Side-chain recognition between a nanobody and a HutD-family protein

The starting design is a 124-residue nanobody against a HutD-family protein from Novosphingobium. Nothing here rests on measurement: every structure and every effect on binding is predicted.

Target, possibly a single domain: MEARTGIDDHGQAGACAIVRAAFLRPQPWVNGGGLTRVIVDRPDTLRLSLATISEAGPFSRIPGVARQFALVAGRVDLTGPQPPFPAVLDALAPPLAFAGEVPVDARPIGGPALALNLMVPLGAPPCRMWRQEGGFADSVVAVFACDPVEVDLAGQVIRLDAHDTLLVNAGSVALSGRCLLIGQ

Starting design: QVQLVESGGGLVQAGDSLRLACAASGITISTYTIGWFRQAPGKEREYIARIYNGDGSTYYADSVKGRYTISRDNAKNTAYLQMNSLKPEDTANYYCAAFIFSDGPTRSDDNLYWGQGTQVTVSS

Folding the sequences together gives this model.
Amino acid sequence: MEARTGIDDHGQAGACAIVRAAFLRPQPWVNGGGLTRVIVDRPDTLRLSLATISEAGPFSRIPGVARQFALVAGRVDLTGPQPPFPAVLDALAPPLAFAGEVPVDARPIGGPALALNLMVPLGAPPCRMWRQEGGFADSVVAVFACDPVEVDLAGQVIRLDAHDTLLVNAGSVALSGRCLLIGQ
Amino acid sequence: QVQLVESGGGLVQAGDSLRLACAASGITISTYTIGWFRQAPGKEREYIARIYNGDGSTYYADSVKGRYTISRDNAKNTAYLQMNSLKPEDTANYYCAAFIFSDGPTRSDDNLYWGQGTQVTVSS
Repeated sequence: MEARTGIDDHGQAGACAIVRAAFLRPQPWVNGGGLTRVIVDRPDTLRLSLATISEAGPFSRIPGVARQFALVAGRVDLTGPQPPFPAVLDALAPPLAFAGEVPVDARPIGGPALALNLMVPLGAPPCRMWRQEGGFADSVVAVFACDPVEVDLAGQVIRLDAHDTLLVNAGSVALSGRCLLIGQ
Repeated sequence: QVQLVESGGGLVQAGDSLRLACAASGITISTYTIGWFRQAPGKEREYIARIYNGDGSTYYADSVKGRYTISRDNAKNTAYLQMNSLKPEDTANYYCAAFIFSDGPTRSDDNLYWGQGTQVTVSS
């Protein structure tokens, strides 16, 4: 993980960190068909992870969190007990939100899928994940690059390779391309 | 039949300590992540501590960090929550849960169990 600390002005401290996907250690699932690369894990605030889903199976039912789930590559058929399920997601679909303890089954279609998972503890400040191509966004805490992009943070231009993440201290960003954003 | 049974709650004074126990039957707790949760009346359930299966690494919510310690005794098939320096705002019903912590799909449908809860009341 590469870290940068920026101070925009003498009264403000801005910290950002670049999480390079190439340096993340894949962790195989103990009982499942895939692997996880953890981007950030702050148990009181949020966990963001990049999952490779190779086989069908039920999601872990994780009490006490809200989940948001978005495809980065591939396709996944999701089934569950009530709306928003059933759903078929690809890399164009908006992120799907559901409670972490809801029983959800995932089936990758036509090969392994790559997904971005956001988990936020119930009781923590809520976070939202959304897709954005270019433009400006406020109150951003993370920028996940779907393609190679440049991110302008307070006049500092930061270059991300595909699947890299910029962690931001709740700031405003300008984007050059396709991203999944997390904000408060 | 899987059961998680909490015990060790009660009425104590601010500054006191309590140790909660979560005794498991029907599962082997070392193969599950064990979490402790609490819920005060009229409030949302709060995740407060967990101990991961395998290496036994732990996480704590900021509200309890430094005061609470989660542990397990695999021989007794029991998890514990040691609560020190208790405050009135710690008053809640405390629950343990056993679950598989994974970001993606698992191979088992039976991946979440809850205990019935034990009440902790901290008077000032």

Residues are numbered sequentially along each chain, without an antibody numbering scheme. The nanobody sits mainly on its third hypervariable loop, CDR3, which lies along the target loop from G57 to P63 and reaches the strand residues R47 and S49. The binder's framework residues F37 and W114 rest on target P63, and its CDR2 residue Y59 rests on target P43. Each mutant is built from, and compared with, the working design, the best found so far.

Mutant 1 is Y59→M + D103→L + N111→Y. Binder Y59 lies against target P43, and binder N111 hydrogen-bonds to the backbone of target R61. Binder D103 forms a salt bridge with target R47 and hydrogen bonds with T36, S49 and R67. Per the model, binding falls sharply, and no reliable pose emerges. Leucine can supply neither the charge nor the side-chain hydrogen bonds of aspartate, a plausible cause, though three residues change at once.

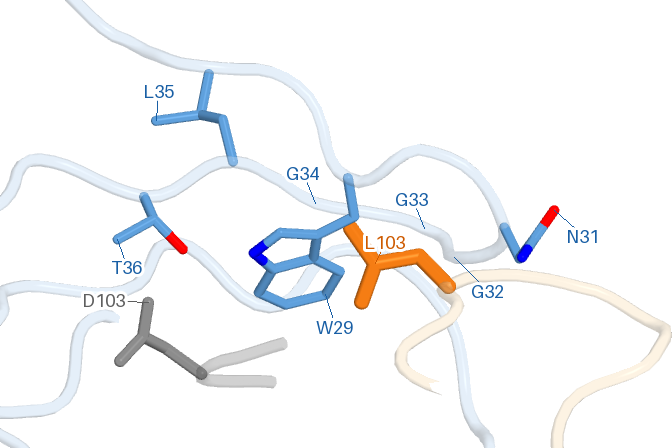
D103→L laid onto the earlier pose near target W29, N31 and T36, with the old side chain gray, the new one orange and target residues blue. The close-ups each come from a single predicted structure, whose polar contacts are dashed; only those that persist from model to model count as bonds in the text.

Mutant 2, Y59→V + D103→I + T106→H + N111→Y, alters the same three sites plus binder T106, which hydrogen-bonds to the backbone of target P58 and touches S60. The predicted change in binding is a large decrease. The complex cannot be placed with confidence, but a hydrocarbon at 103 again leaves no partner for target R47.

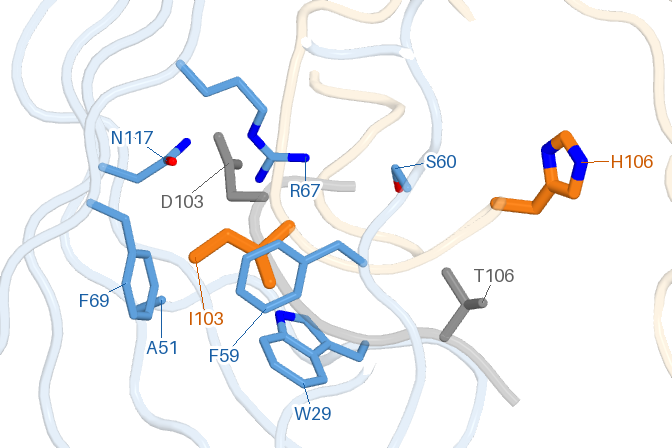
D103→I and T106→H with target W29, F59, S60 and R67.

Mutant 3 is I100→M + D109→F. In CDR3, I100 makes a backbone hydrogen bond with target S60, while D109 only grazes target P58. This binder is predicted to underperform the working design, and its pose is uncertain. Neither old side chain has a substantial contact to lose, so the contacts do not explain the result.

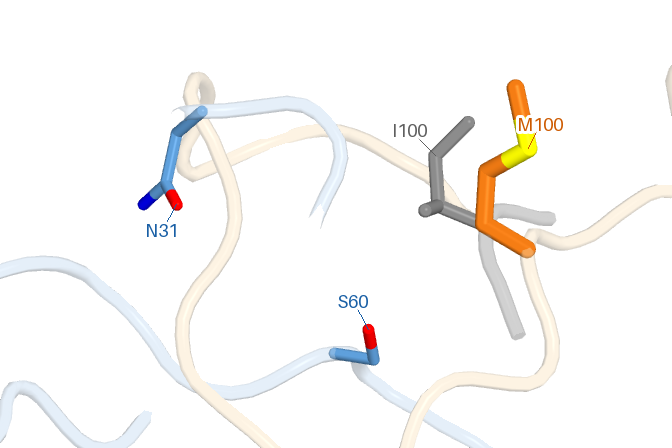
I100→M with target N31 and S60.

Mutant 4 is Y59→R + F101→L + D103→S + L112→Y. Besides the contacts of binder Y59 and D103, it involves F101, which lies against target R47 and I62, and L112, which covers target R61 and P63. In the computed evaluation, these mutations hurt binding badly and leave no dependable pose. Serine is polar but short and uncharged, and any cost of that is mixed with changes to three packing residues.

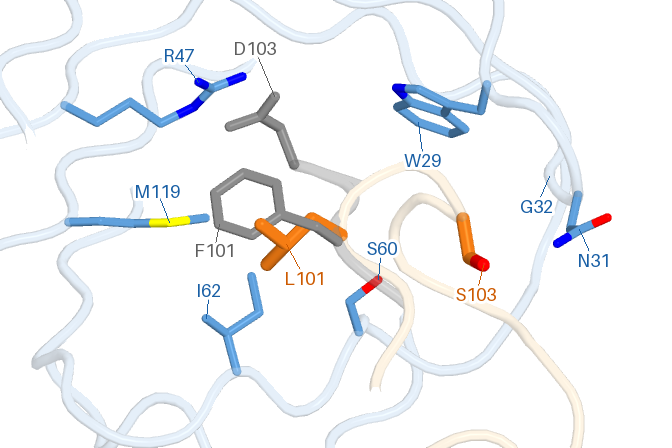
D103→S and F101→L laid onto the earlier pose near target R47, S60, I62 and M119.

Mutant 5, Y59→L + S108→T + N111→Y, replaces the binder's contacts with target P43 and R61, along with a serine that brushes target P58. The set weakens predicted binding, with no clear placement. Since binder D103 is intact, other positions evidently matter too. Aromatic rings stack well on proline, so losing Y59 is one possible cause.

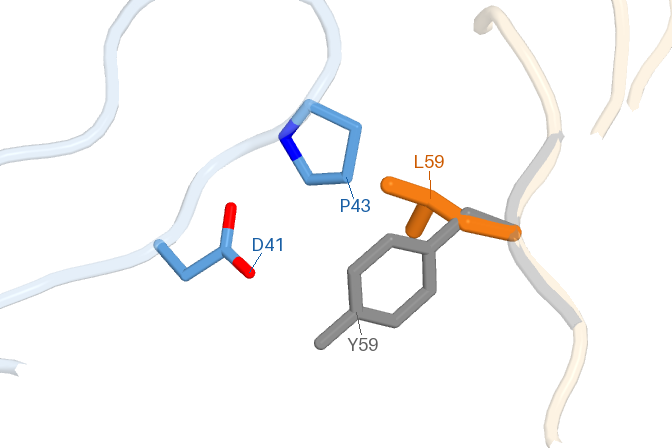
Y59→L laid onto the earlier pose beside target D41 and P43.

Mutant 6 is F99→Y + I100→L + D103→N. Binder F99 rests on target I62 and P63, next to I100 with its backbone bond to target S60, and D103 pairs with target R47. The mutant is expected to bind less tightly, and its pose is unresolved. Asparagine keeps the shape of aspartate without its charge, which suggests, but does not isolate, a need for the salt bridge.

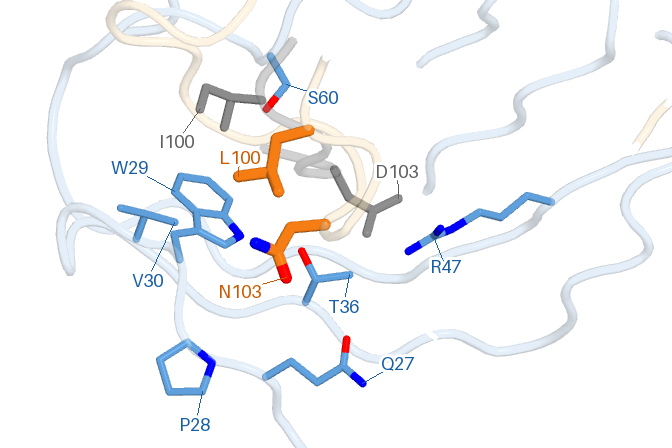
D103→N and I100→L with target W29, T36, R47 and S60.

Mutant 7 is S102→K + L112→V. Binder S102 makes a backbone hydrogen bond with target S60, and L112 lies over target R61 and P63. Modelled binding moves downward, without a trustworthy pose. Lysine may be unwelcome near the target's arginines, or valine may be too short to cover the proline.

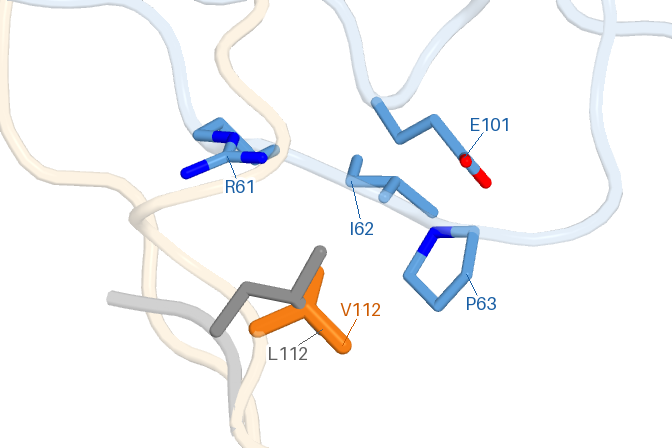
L112→V laid onto the earlier pose near target R61, I62 and P63.

Mutant 8, I100→L + S102→L + G104→N, changes both CDR3 residues with backbone bonds to target S60, and a glycine lying lightly against target W29 and P58 to S60. The prediction is a decrease in binding, with no settled pose. Glycine permits close approach and unusual backbone angles, either of which asparagine might disturb.

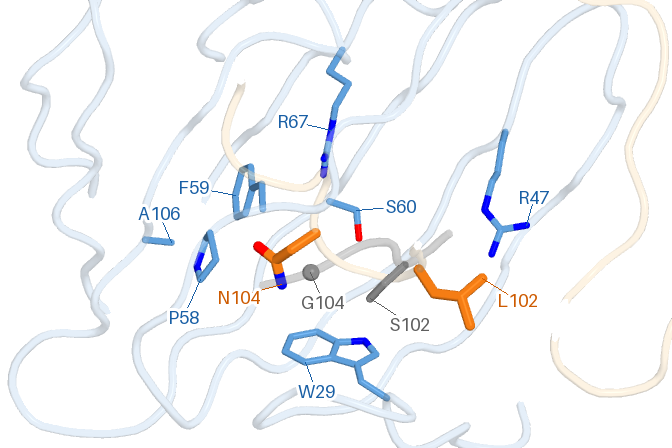
G104→N and S102→L laid onto the earlier pose near target W29, P58, F59 and S60.

Mutant 9 is A97→V + I100→L + G104→A. Binder A97 just reaches target P63, while I100 and G104 lie along target S60. The mutant falls short of the working design in predicted binding and cannot be positioned reliably. Even a methyl group may be too much at 104, although I100→L is shared with mutants 6 and 8 and could contribute to all three losses.

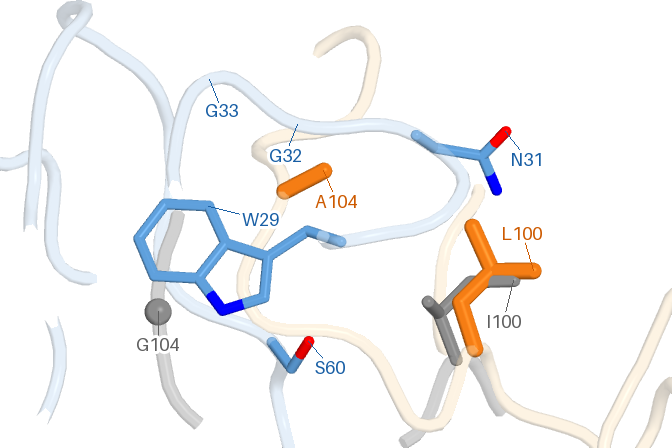
G104→A and I100→L laid onto the earlier pose near target W29, N31 and S60.

Mutant 10 is F99→Y + S102→E, replacing the binder's ring on target I62 and P63 and a serine whose backbone bonds to target S60. The pair greatly helps computed binding, and this becomes the working design. Y99 keeps the old ring's contacts, while E102 lies against target W29 and hydrogen-bonds to the backbone of V30. Binder T106 loses its packing on target S60, and N111 its bond to R61. Glutamate's reach to a second target loop may explain the gain, but the tyrosine's share is unknown. Its presence here does make F99→Y a less likely culprit in mutant 6.

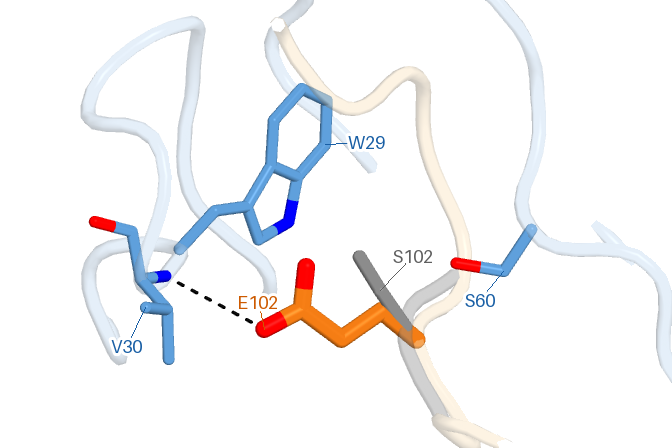
S102→E with target W29, V30 and S60.

Mutant 11 is Y52→D + T58→A + D103→E + P105→M. In CDR2, Y52 skims target D41 and P43, and T58 has no lasting contact. In CDR3, D103 pairs with target R47, and P105 sits among target W29, I53, G57 and F59. The set strengthens predicted binding and is carried forward. Binder E103 keeps the links to target R47, S49 and R67, giving up T36 but touching N117 and M119. Binder M105 spreads over target W29, A56, G57 and P58, and the CDR2 replacements make no steady contact. Binder E102 and G104 gain backbone bonds with target S60, while R107 leaves target N31. Replacing rigid proline may let the loop settle closer, though no mutation is isolated.

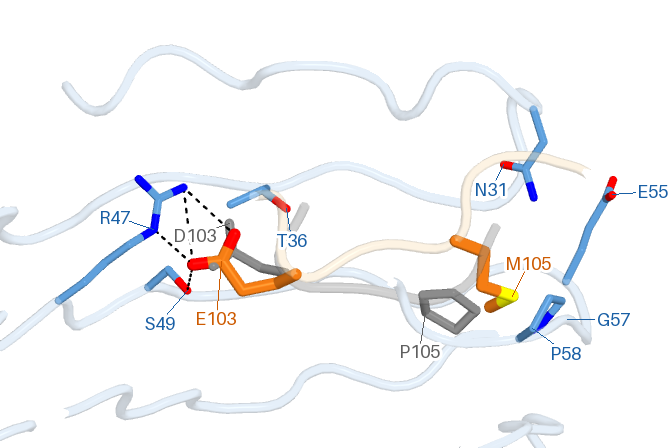
D103→E and P105→M with target N31, R47, S49, G57 and P58.

Mutant 12 is S57→G + E103→D + D109→G. Binder S57 and D109 have no persistent target contact, and E103 bridges to target R47. The mutant is expected to bind more tightly, and it becomes the working design. D103 holds the salt bridge, hydrogen-bonds to target S49, N117 and R67, and touches T36 again. Binder M105 now reaches target A106, T106 regains target S60, and framework Y47 meets target G64, while E102 loses its backbone bond to S60. The shorter acid may fit this polar site better, and the glycines, which make no steady contact, could help indirectly.

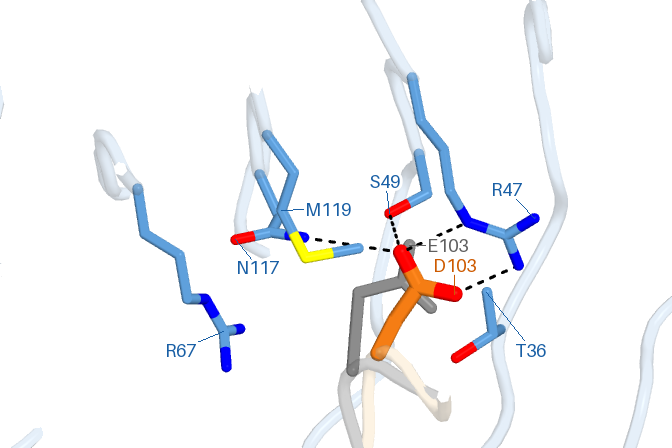
E103→D with target T36, R47, S49, R67 and N117.

Mutant 13, Y59→N + R107→K + L112→G, replaces binder residues that currently touch target P43, N31, and R61 with P63, respectively. Per the model, binding drops steeply, and the pose becomes uncertain. Lysine preserves the charge at 107, so the likelier cause is the loss of nonpolar cover over two target prolines.

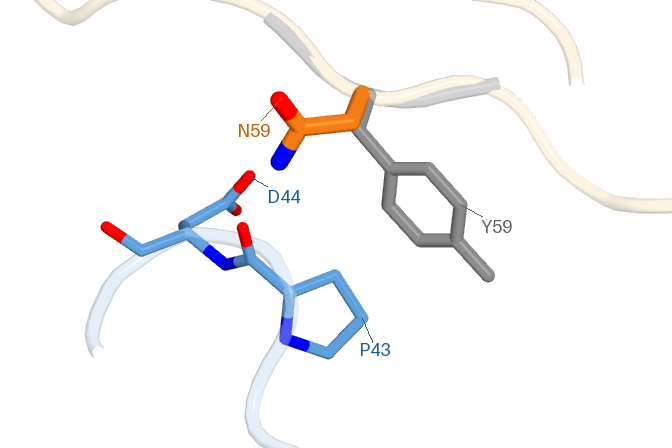
Y59→N laid onto the earlier pose beside target P43 and D44.

Mutant 14 is E102→Q + D103→R + R107→Q + N111→S. Binder E102 and N111 now make only glancing contacts, R107 touches target N31, and D103 pairs with target R47. A large decrease in binding is predicted, with no credible pose. Arginine at 103 would put a bulky positive group beside target R47 and R67, probably trading attraction for repulsion.

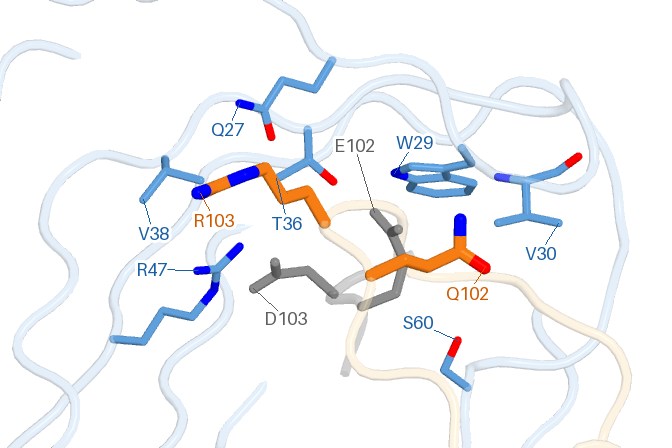
D103→R and E102→Q laid onto the earlier pose near target W29, V30, T36 and R47.

Mutant 15 is G104→I + L112→R. Binder G104 hydrogen-bonds through its backbone to target S60, and L112 rests on target R61 and P63. The mutant is predicted to underperform the working design by a wide margin, and its placement is unclear. A branched side chain could force the two backbones apart, and the new arginine could repel target R61.

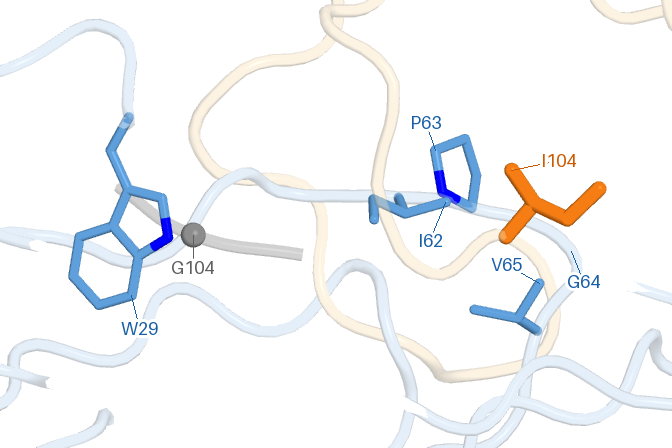
G104→I laid onto the earlier pose near target W29, I62, P63 and G64.

Mutant 16, Y59→R + D103→E, replaces the binder's ring on target P43 and lengthens the acid that faces target R47. These mutations hurt computed binding. R59 still touches P43, and E103 keeps R47 and S49 but loses the hydrogen bonds to target N117 and R67. Binder T106 loses its packing on target S60, although E102 and M105 gain backbone bonds to target S60 and N31. With mutant 12, this suggests that aspartate fits better and that mutant 11 gained through its other mutations, though R59 may share the cost here.

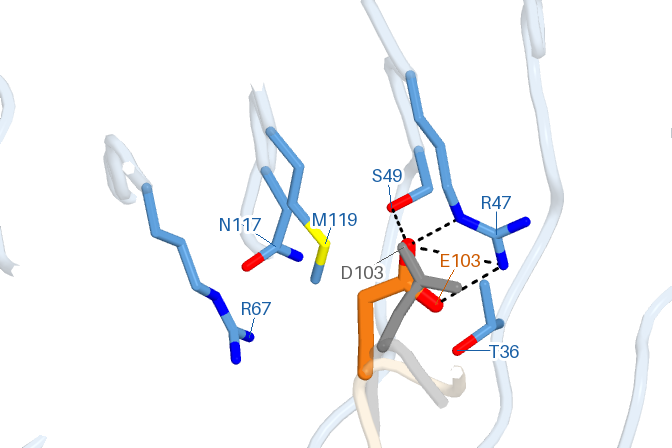
D103→E with target R47, S49, R67, N117 and M119.

Mutant 17 is Y99→A + I100→V + D103→V + R107→G. Binder Y99 covers target I62 and P63, I100 grazes that same loop, D103 bridges to target R47, and R107 touches target N31. The set greatly weakens predicted binding, and no convincing pose remains. Removing both the aromatic packing and the salt bridge is a likely explanation.

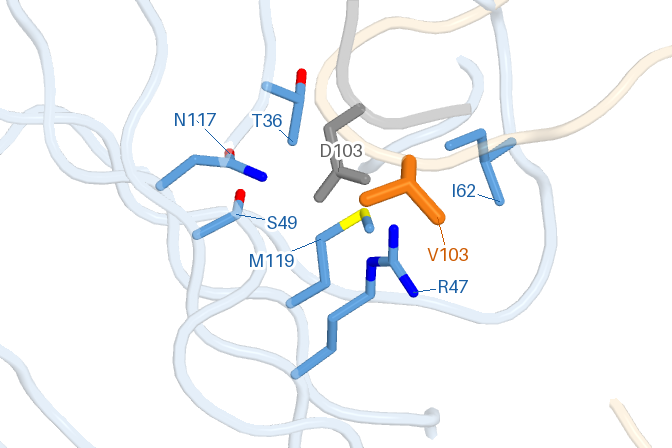
D103→V laid onto the earlier pose near target T36, R47, S49 and N117.

The best design overall is mutant 12, which is predicted to bind far better than the start, with a confidently modelled interface. It carries Y52→D + S57→G + T58→A + F99→Y + S102→E + P105→M + D109→G, with aspartate restored at 103.

Final design: QVQLVESGGGLVQAGDSLRLACAASGITISTYTIGWFRQAPGKEREYIARIDNGDGGAYYADSVKGRYTISRDNAKNTAYLQMNSLKPEDTANYYCAAYIFEDGMTRSGDNLYWGQGTQVTVSS

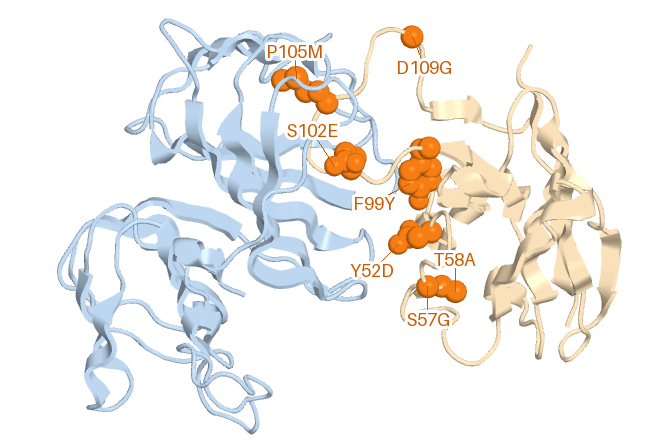
The whole final complex, with the target pale blue, the binder pale orange and side chains that differ from the start as orange spheres.

The predictions favor a short acid at binder position 103, paired with target R47 and hydrogen-bonded to S49 and N117. Glutamate is tolerated, but every mutant with a neutral or positive residue there fares worse. They also favor glycine at 104, whose backbone joins that of T106 in pairing with the target's P58 to S60 stretch. On either side, glutamate at 102 and methionine at 105 accompany the gains, with the methionine spread across target W29 and A56 to F59.

The target's I62 and P63 call for aromatic and aliphatic cover, supplied by binder F37, Y99, F101, L112 and W114. Tyrosine remains the favored residue at binder 59, against target P43. At the rim, binder K65 and D110 form salt bridges with target D44 and R61. Since mutations always come in groups, each preference is an inference, but the predictions argue against removing the acid at 103, adding a side chain at 104, stripping the cover from the target's prolines or bringing positive charge close to its arginines.